Side-chain changes in a minibinder for a bacterial acetyltransferase

The target is [ribosomal protein bS18]-alanine N-acetyltransferase from Bacillota, an enzyme that acetylates the amino terminus of a ribosomal protein.

Target sequence: MESIIVRQMELGDIDSVLDIEENSFSIPWTRNAFVTELKKNKLAKYCVVVVDGNVAAYGGMWLVVDEAHITNIAVHPKYRGKGIGKKIVEGLILEGQKINIYRMTLEVRRSNLTAQGLYKKLGFIPCGIRPGYYQDNGEDALIMWKDLV

Starting binder, 92 residues: MNPRVREIMENVTDEDIEEALEIVLEELGDEADPENIDPYTVYLVYLRLFEWIVETFEVPEELRAEVLRELFRKLKGYFSRTSPRSDLGLDQ

Predicted complex (target, then binder):
């Protein structure tokens, strides 16, 4: 049996989140950046997925009036391919529903068919493209929207 | 989009965003990295620009929610073009 908990990120999670961050992005945020996000950014909400007591993933979104914009999702390399990405997106959806967010949006690489498939399964629908969105290779982003109500 | 909001947003330029960013970076001092804009810096730019827009264009209260939504979309586009850390989508 495997314990999987999805909950709001807490200050005590930050060391584990930094480990995920450093394995996910070429220019990781600092510890202070995460502390500031949790304490001072009134628009941001962050969640973690905890597997058997270990932080396996985190994700964040910005609450803009009645919309949530998913910003970052990262899964620790040890937990990839195990449905943890789905759990974190479901957690963000649930948090938005609790506070009367009506719709959610995200950007995803056009080449990332696995993530696109996951988002479609969760009710996100392709609605547009942001040309040249990803700076590393100039790839377009697919814009997806989900109604929460 | 409300035509008044469209007109307002067309008058918010990259130069206005850059000016707000410079002010925010100066206020943050050593806690900010101009070469790696973090989301809290973007949040402060967002709040500063919204306040400036409302005052400058005398935005009536009923249009402010739409201005907030459109301003955030504009900032998302701006920071995707000008920041090395502009990946706002899922990659995993």
């Amino acid at each position: 049996m495997e314990s999987i908990i999805v909950r709001q990120m807490e200050l005590g999670d930050i060391d584990s989140v930094l480990d995920i961050e450093e394995n996910s992005f070429s220019i990781p945020w600092t510890r202070n950046a995460f502390v500031t996000e949790l304490k001072k950014n009134k628009l941001a909400k962050y969640c973690v997925v905890v597997v058997d007591g270990n932080v396996a993933a985190y994700g964040g979104m910005w609450l803009v009036v009645d919309e949530a914009h998913i910003t970052n999702i990262a899964v620790h390399p040890k937990y990839r391919g195990k449905g943890i990405g789905k759990k974190i997106v479901e957690g963000l959806i649930l948090e938005g529903q609790k506070i009367n967010i009506y719709r959610m949006t995200l950007e995803v690489r056009r080449s990332n068919l696995t993530a696109q498939g996951l988002y479609k399964k969760l009710g996100f629908i392709p609605c547009g493209i942001r040309p040249g969105y990803y700076q590393d290779n100039g790839e377009d982003a697919l814009i997806m929207w989900k109604d929460l109500v | 989009m409300n035509p008044r909001v469209r007109e307002i947003m067309e008058n918010v330029t990259d130069e206005d965003i850059e000016e707000a960013l410079e002010i925010v970076l100066e206020e943050l001092g050593d806690e900010a990295d101009p070469e790696n804009i973090d989301p809290y810096t973007v949040y402060l730019v967002y709040l500063r620009l919204f306040e400036w827009i409302v005052e400058t264009f005398e935005v009536p209260e009923e249009l402010r929610a739409e201005v907030l939504r459109e301003l955030f979309r504009k900032l998302k586009g701006y920071f995707s073009r000008t920041s090395p850390r502009s990946d706002l989508g899922l990659d995993q």

The site on the target combines nonpolar patches (Phe25, Ile27 and Trp29; Trp62, Val64 and Val65) with acidic residues (Glu21, Asp66, Glu67 and Glu107) and a loop carrying Tyr133 to Gln135. The binder meets it mainly through its third and fourth helices and a long tail. All structures and binding effects here come from computation, and none is a laboratory measurement. Each candidate is made from, and compared with, the best design so far, called the template.

1. With tyrosine in place of Pro84, valine in place of Arg85 and phenylalanine in place of Leu90 in the binder's tail, predicted affinity is about unchanged. Position 85 loses its salt bridge to target Glu21, and Tyr84 only grazes the target. Phe90 adds packing against target Ala115 and Leu118 but lacks the backbone hydrogen bond to Glu107. The binder shifts, and gains may offset losses. The template stays.

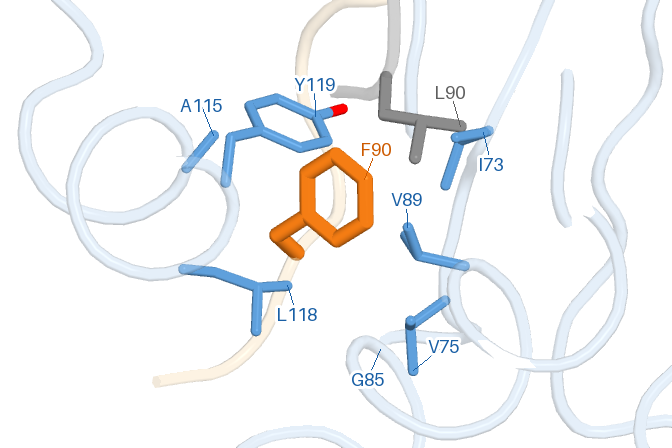
Phenylalanine in place of Leu90 near target Ile73, Leu118 and Tyr119, with the old side chain gray, the new one orange and target residues blue. Only one of the repeated predictions is pictured each time, with dashes for its possible hydrogen bonds; the discussion ignores those that don't recur across predictions.

2. Alanine in place of Ser80, in the fourth helix, is predicted to strengthen binding. Both residues rest against target Tyr133 and hydrogen-bond through the backbone to Gln135. A methyl group may suit the aromatic neighbor better than a hydroxyl does, and the binder's last two residues also gain packing. This becomes the template.

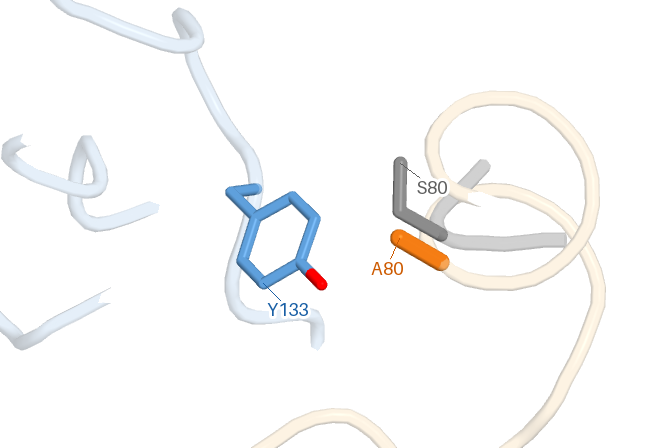
Alanine in place of Ser80, beside target Tyr133.

3. Predicted affinity falls sharply with valine in place of Pro39, aspartate in place of Arg69 and isoleucine in place of Phe72. In the template, these helical residues contact target Trp29, Asp66 and Trp62, respectively. The candidate cannot be placed reliably, so its contacts are unknown. Repulsion between the new aspartate and target Asp66 and Glu67 is plausible, but no single mutation can be blamed, and none is kept.

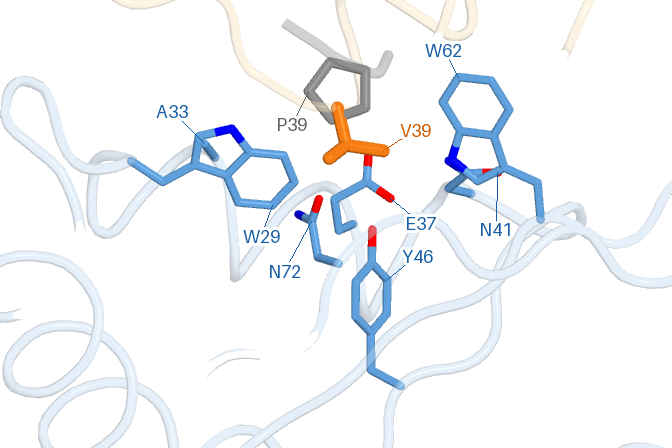
Valine in place of Pro39, with target Trp29, Glu37 and Trp62.

4. Methionine in place of Arg85 is computed to be unfavorable. Arginine pairs with target Glu21, lies against Phe25 and Trp29, and hydrogen-bonds to the Ile27 backbone. Methionine trades all this for packing on target Tyr133, apparently too little compensation. Valine lost the same contacts in candidate 1, where the accompanying mutations may have masked the cost. Arginine stays.

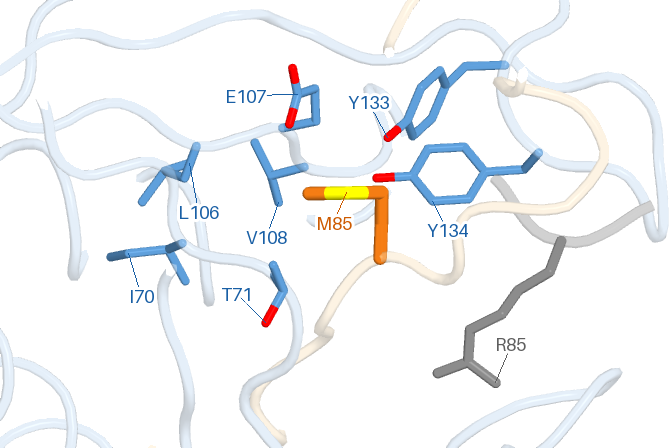
Methionine in place of Arg85, with target Thr71, Glu107 and Tyr133.

5. Predicted affinity rises with valine in place of Asn36, glutamate in place of Asp38 and valine in place of Gly77. In the loop before the third helix, Val36 keeps the contact with target Ile27, while the longer Glu38 adds a hydrogen bond to target Thr30. In the fourth helix, Val77 reaches target Arg130, where glycine had no lasting contact. The credit cannot be divided, and all three enter the template.

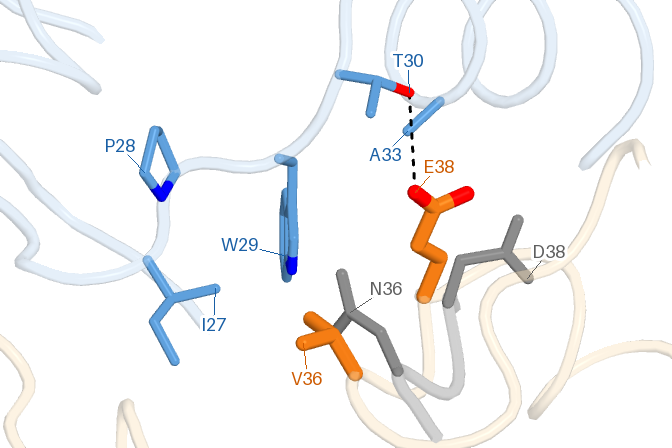
Glutamate in place of Asp38 and valine in place of Asn36, near target Ile27, Thr30 and Ala33.

6. Glycine in place of Phe72 is predicted to weaken binding. The ring covers target Trp62, Val64 and His69, whereas glycine holds no contact. Lost nonpolar burial is the likely cause, perhaps compounded by glycine's poor fit in helices. The template keeps phenylalanine.

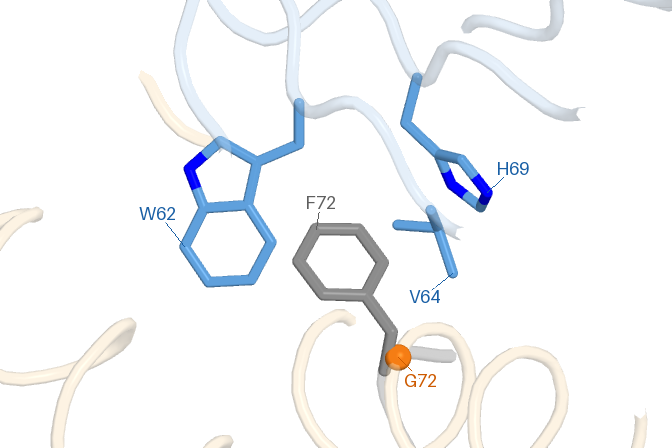
Glycine in place of Phe72, facing target Trp62, Val64 and His69.

7. Lysine in place of Arg81, proline in place of Ser86 and asparagine in place of Asp91 are together predicted to be harmless. Position 81 bonds to target Gln135 through its backbone, which lysine supplies equally well. Pro86 gains packing on target Phe25, and position 91 has no persistent partner before or after. The template is unchanged.

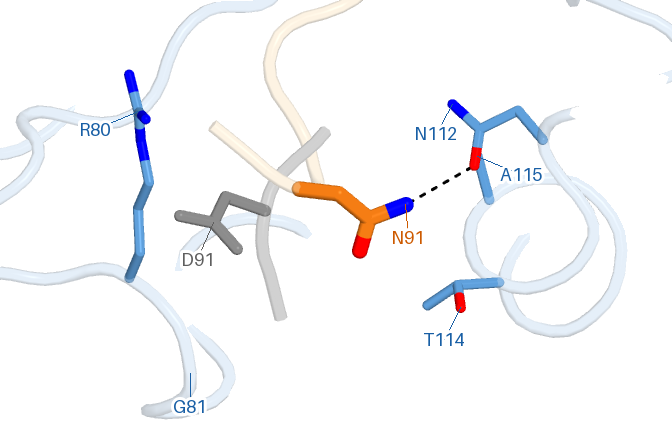
Asparagine in place of Asp91, with target Arg80, Asn112 and Thr114.

8. Predicted affinity holds roughly level with lysine in place of Arg73, alanine in place of Ser83 and asparagine in place of Asp91. The shorter lysine loses the salt bridge to target Glu67, Ala83 preserves the backbone bond to target Gln135, and Asn91 meets target Phe25. That salt bridge seems dispensable in this combination. Nothing is carried forward.

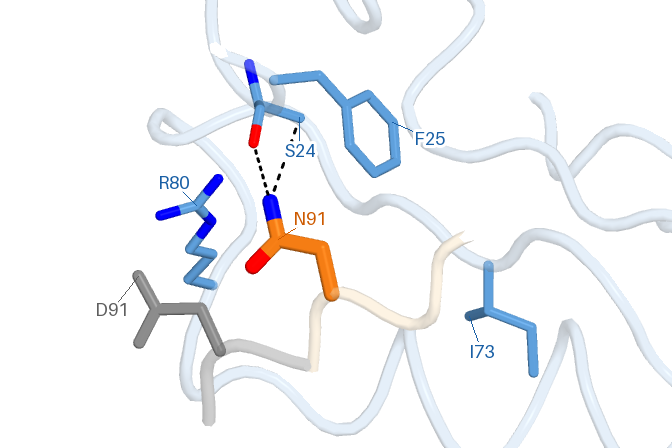
Asparagine in place of Asp91, with target Ser24, Phe25 and Ile73.

9. The combination of alanine in place of Phe72, threonine in place of Ala80 and valine in place of Ser86 is predicted to be harmful. Of the ring's target partners, Ala72 retains only Val64. The binder repositions, with Thr80 hydrogen-bonding to target Tyr133 and Val86 touching target Ile70 and Thr71. Losing the ring may outweigh these gains, consistent with candidate 6, although the effects are not separated. The template stands.

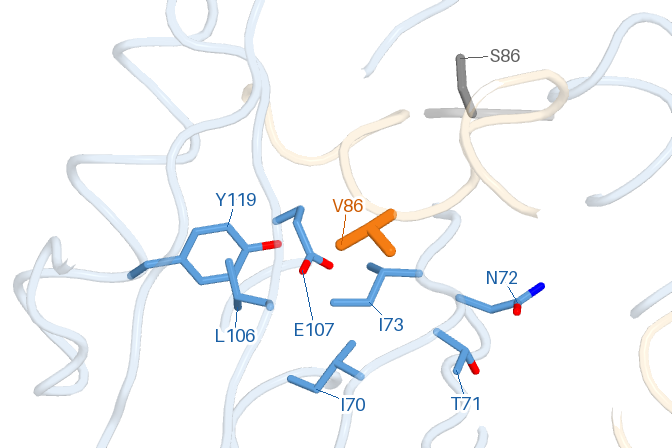
Valine in place of Ser86, near target Ile70 and Thr71.

10. Lysine in place of Arg69 is computed to be neutral. It preserves the packing on target Val65 and Glu67 and the salt bridge to Asp66. It also pairs with target Glu67 but approaches the positive Arg103, effects that may cancel. Either basic residue appears to suit this acidic patch, and arginine is retained.

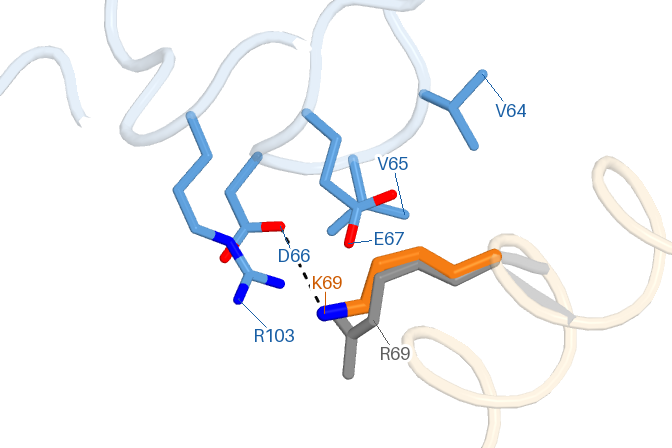
Lysine in place of Arg69, near target Asp66, Glu67 and Arg103.

11. With histidine in place of Arg69, tyrosine in place of Arg85 and serine in place of Asp87, predicted affinity falls. His69 offers target Asp66 a hydrogen bond instead of a salt bridge. Tyr85 still lies against target Ile27 and Trp29 but loses Glu21 and Phe25, while Ser87 merely brushes target Trp29. The lost charge pairs are a plausible cause, and the mutations are dropped.

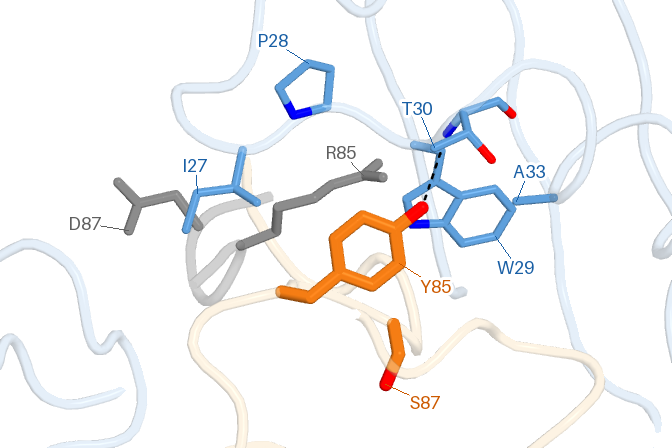
Tyrosine in place of Arg85 and serine in place of Asp87, near target Ile27 and Trp29.

12. Histidine in place of Glu38, tryptophan in place of Lys76 and aspartate in place of Val77 are jointly predicted to weaken binding. His38 loses the hydrogen bond to target Thr30. Trp76 hydrogen-bonds to target Glu107 and Tyr133, but gives up lysine's salt bridge to Glu107 and bond to His69. A new salt bridge from binder Asp77 to target Arg130 apparently does not rescue the set, and the template stays.

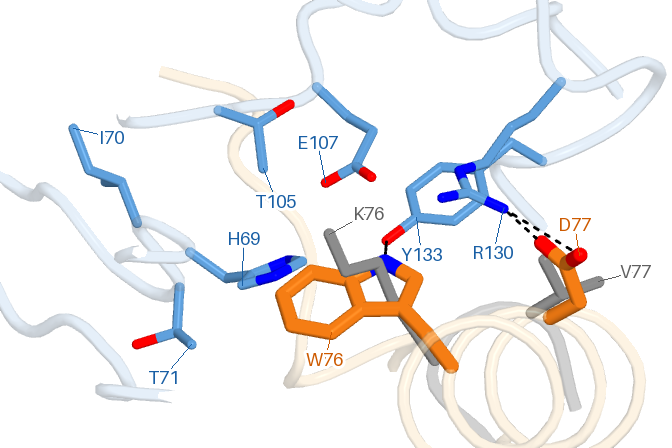
Tryptophan in place of Lys76 and aspartate in place of Val77, near target His69, Glu107, Arg130 and Tyr133.

13. Proline in place of Asp87 is predicted to be helpful. Aspartate has no stable partner and proline only skims target Trp29 and Thr71, so direct contacts explain little. Proline may stiffen the tail in a useful shape, or remove an unwelcome charge. Elsewhere, binder Leu90 gains packing on target Ile70 and Asn72, and binder Tyr43 on target Lys42. This becomes the template.

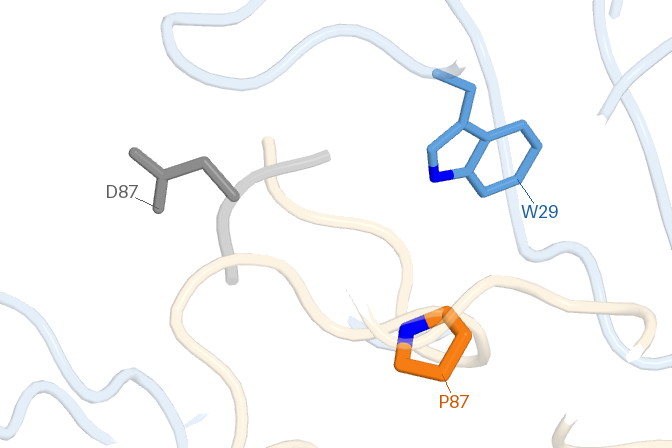
Proline in place of Asp87, with target Trp29.

14. Predicted affinity barely moves with asparagine in place of Val36, lysine in place of Arg73 and asparagine in place of Asp91. Position 36 touches target Ile27 either way. Lys73 again loses target Glu67, and Asn91 replaces a salt bridge to target Arg109 with a hydrogen bond. These positions appear tolerant, and the template is kept.

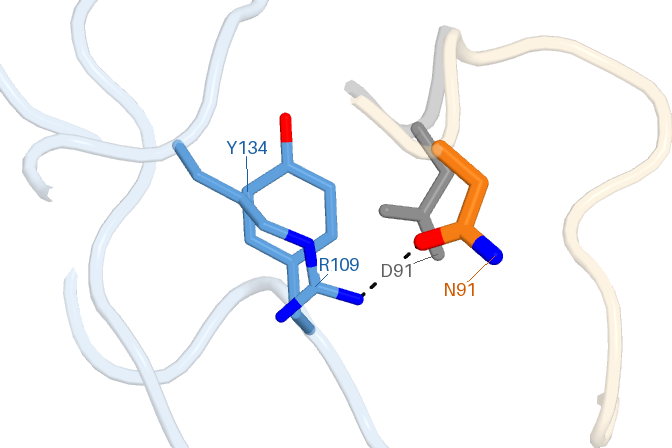
Asparagine in place of Asp91, with target Arg109 and Tyr134.

15. Alanine in place of Leu68, asparagine in place of Lys76 and lysine in place of Arg85 are computed to be neutral overall. Ala68 loses most of the contact with target Val65. Asn76 hydrogen-bonds to target Glu107 and Tyr133, suggesting that a positive charge is not essential there. Lys85 reproduces arginine's links to target Glu21 and the Ile27 backbone. None is adopted.

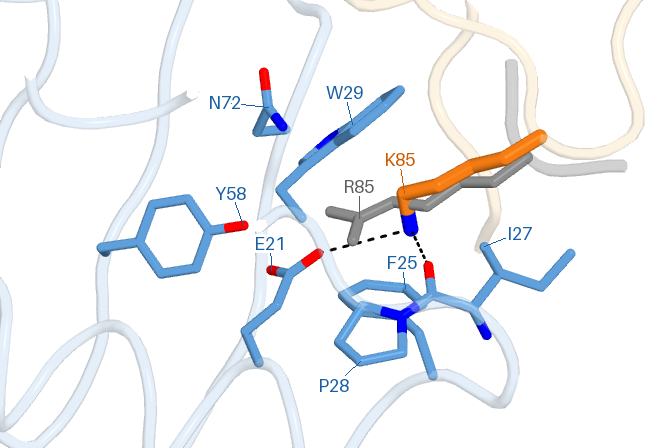
Lysine in place of Arg85, near target Glu21, Ile27 and Trp29.

16. Phenylalanine in place of Gly89 leaves predicted binding about the same. The ring settles against target Tyr133 and Tyr134, where glycine made little contact, and binder Gln92 finds new partners. However, binder Ser83 loses its bond to target Gln135 and binder Leu90 leaves target Leu106, so the tail seems to exchange contacts without net gain. Glycine remains.

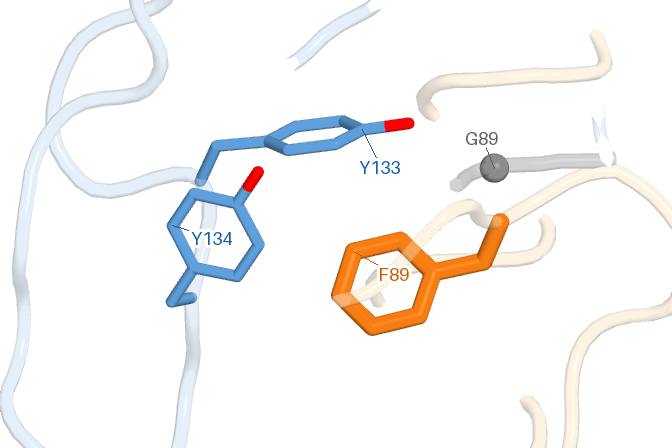
Phenylalanine in place of Gly89, beside target Tyr133 and Tyr134.

The best design is candidate 13, which carries Val36, Glu38, Val77, Ala80 and Pro87 and is predicted to bind far better than the starting binder.

Final sequence: MNPRVREIMENVTDEDIEEALEIVLEELGDEADPEVIEPYTVYLVYLRLFEWIVETFEVPEELRAEVLRELFRKLKVYFARTSPRSPLGLDQ

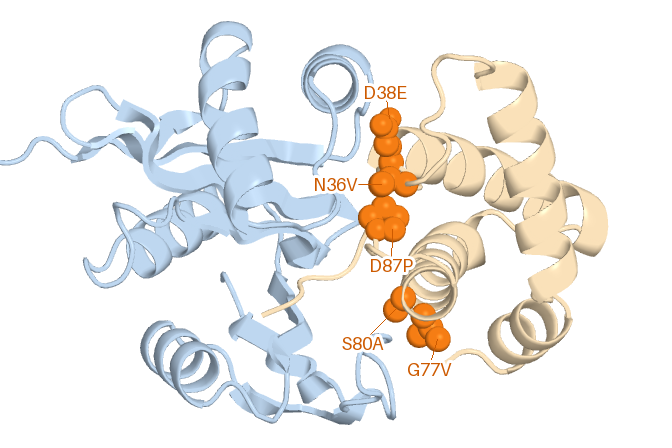
The final complex, with the target pale blue, the binder pale orange and side chains that differ from the start as orange spheres.

The predictions favor a large aromatic side chain at binder position 72, covering target Trp62, Val64 and His69, and a long basic one at 85, reaching target Glu21 alongside Ile27 and Trp29. They also favor arginine or lysine at 69 opposite target Asp66, alanine at 80 against target Tyr133, and proline at 87. Binder Val36, Glu38 and Val77 are favored as a group, though asparagine appears acceptable at 36. Binder Tyr40, Val42, Tyr43 and Tyr46 supply modelled packing from the third helix, but their preferences are untested.

The predictions argue against removing the ring at 72 or, without compensation, the charge at 85. With less certainty, because these occur only in combinations, they disfavor aspartate or histidine at 69 and tryptophan at 76. Binder positions 68, 73, 81, 83, 89 and 91 appear to tolerate the substitutions tried, and added contacts in the tail do not by themselves raise predicted affinity.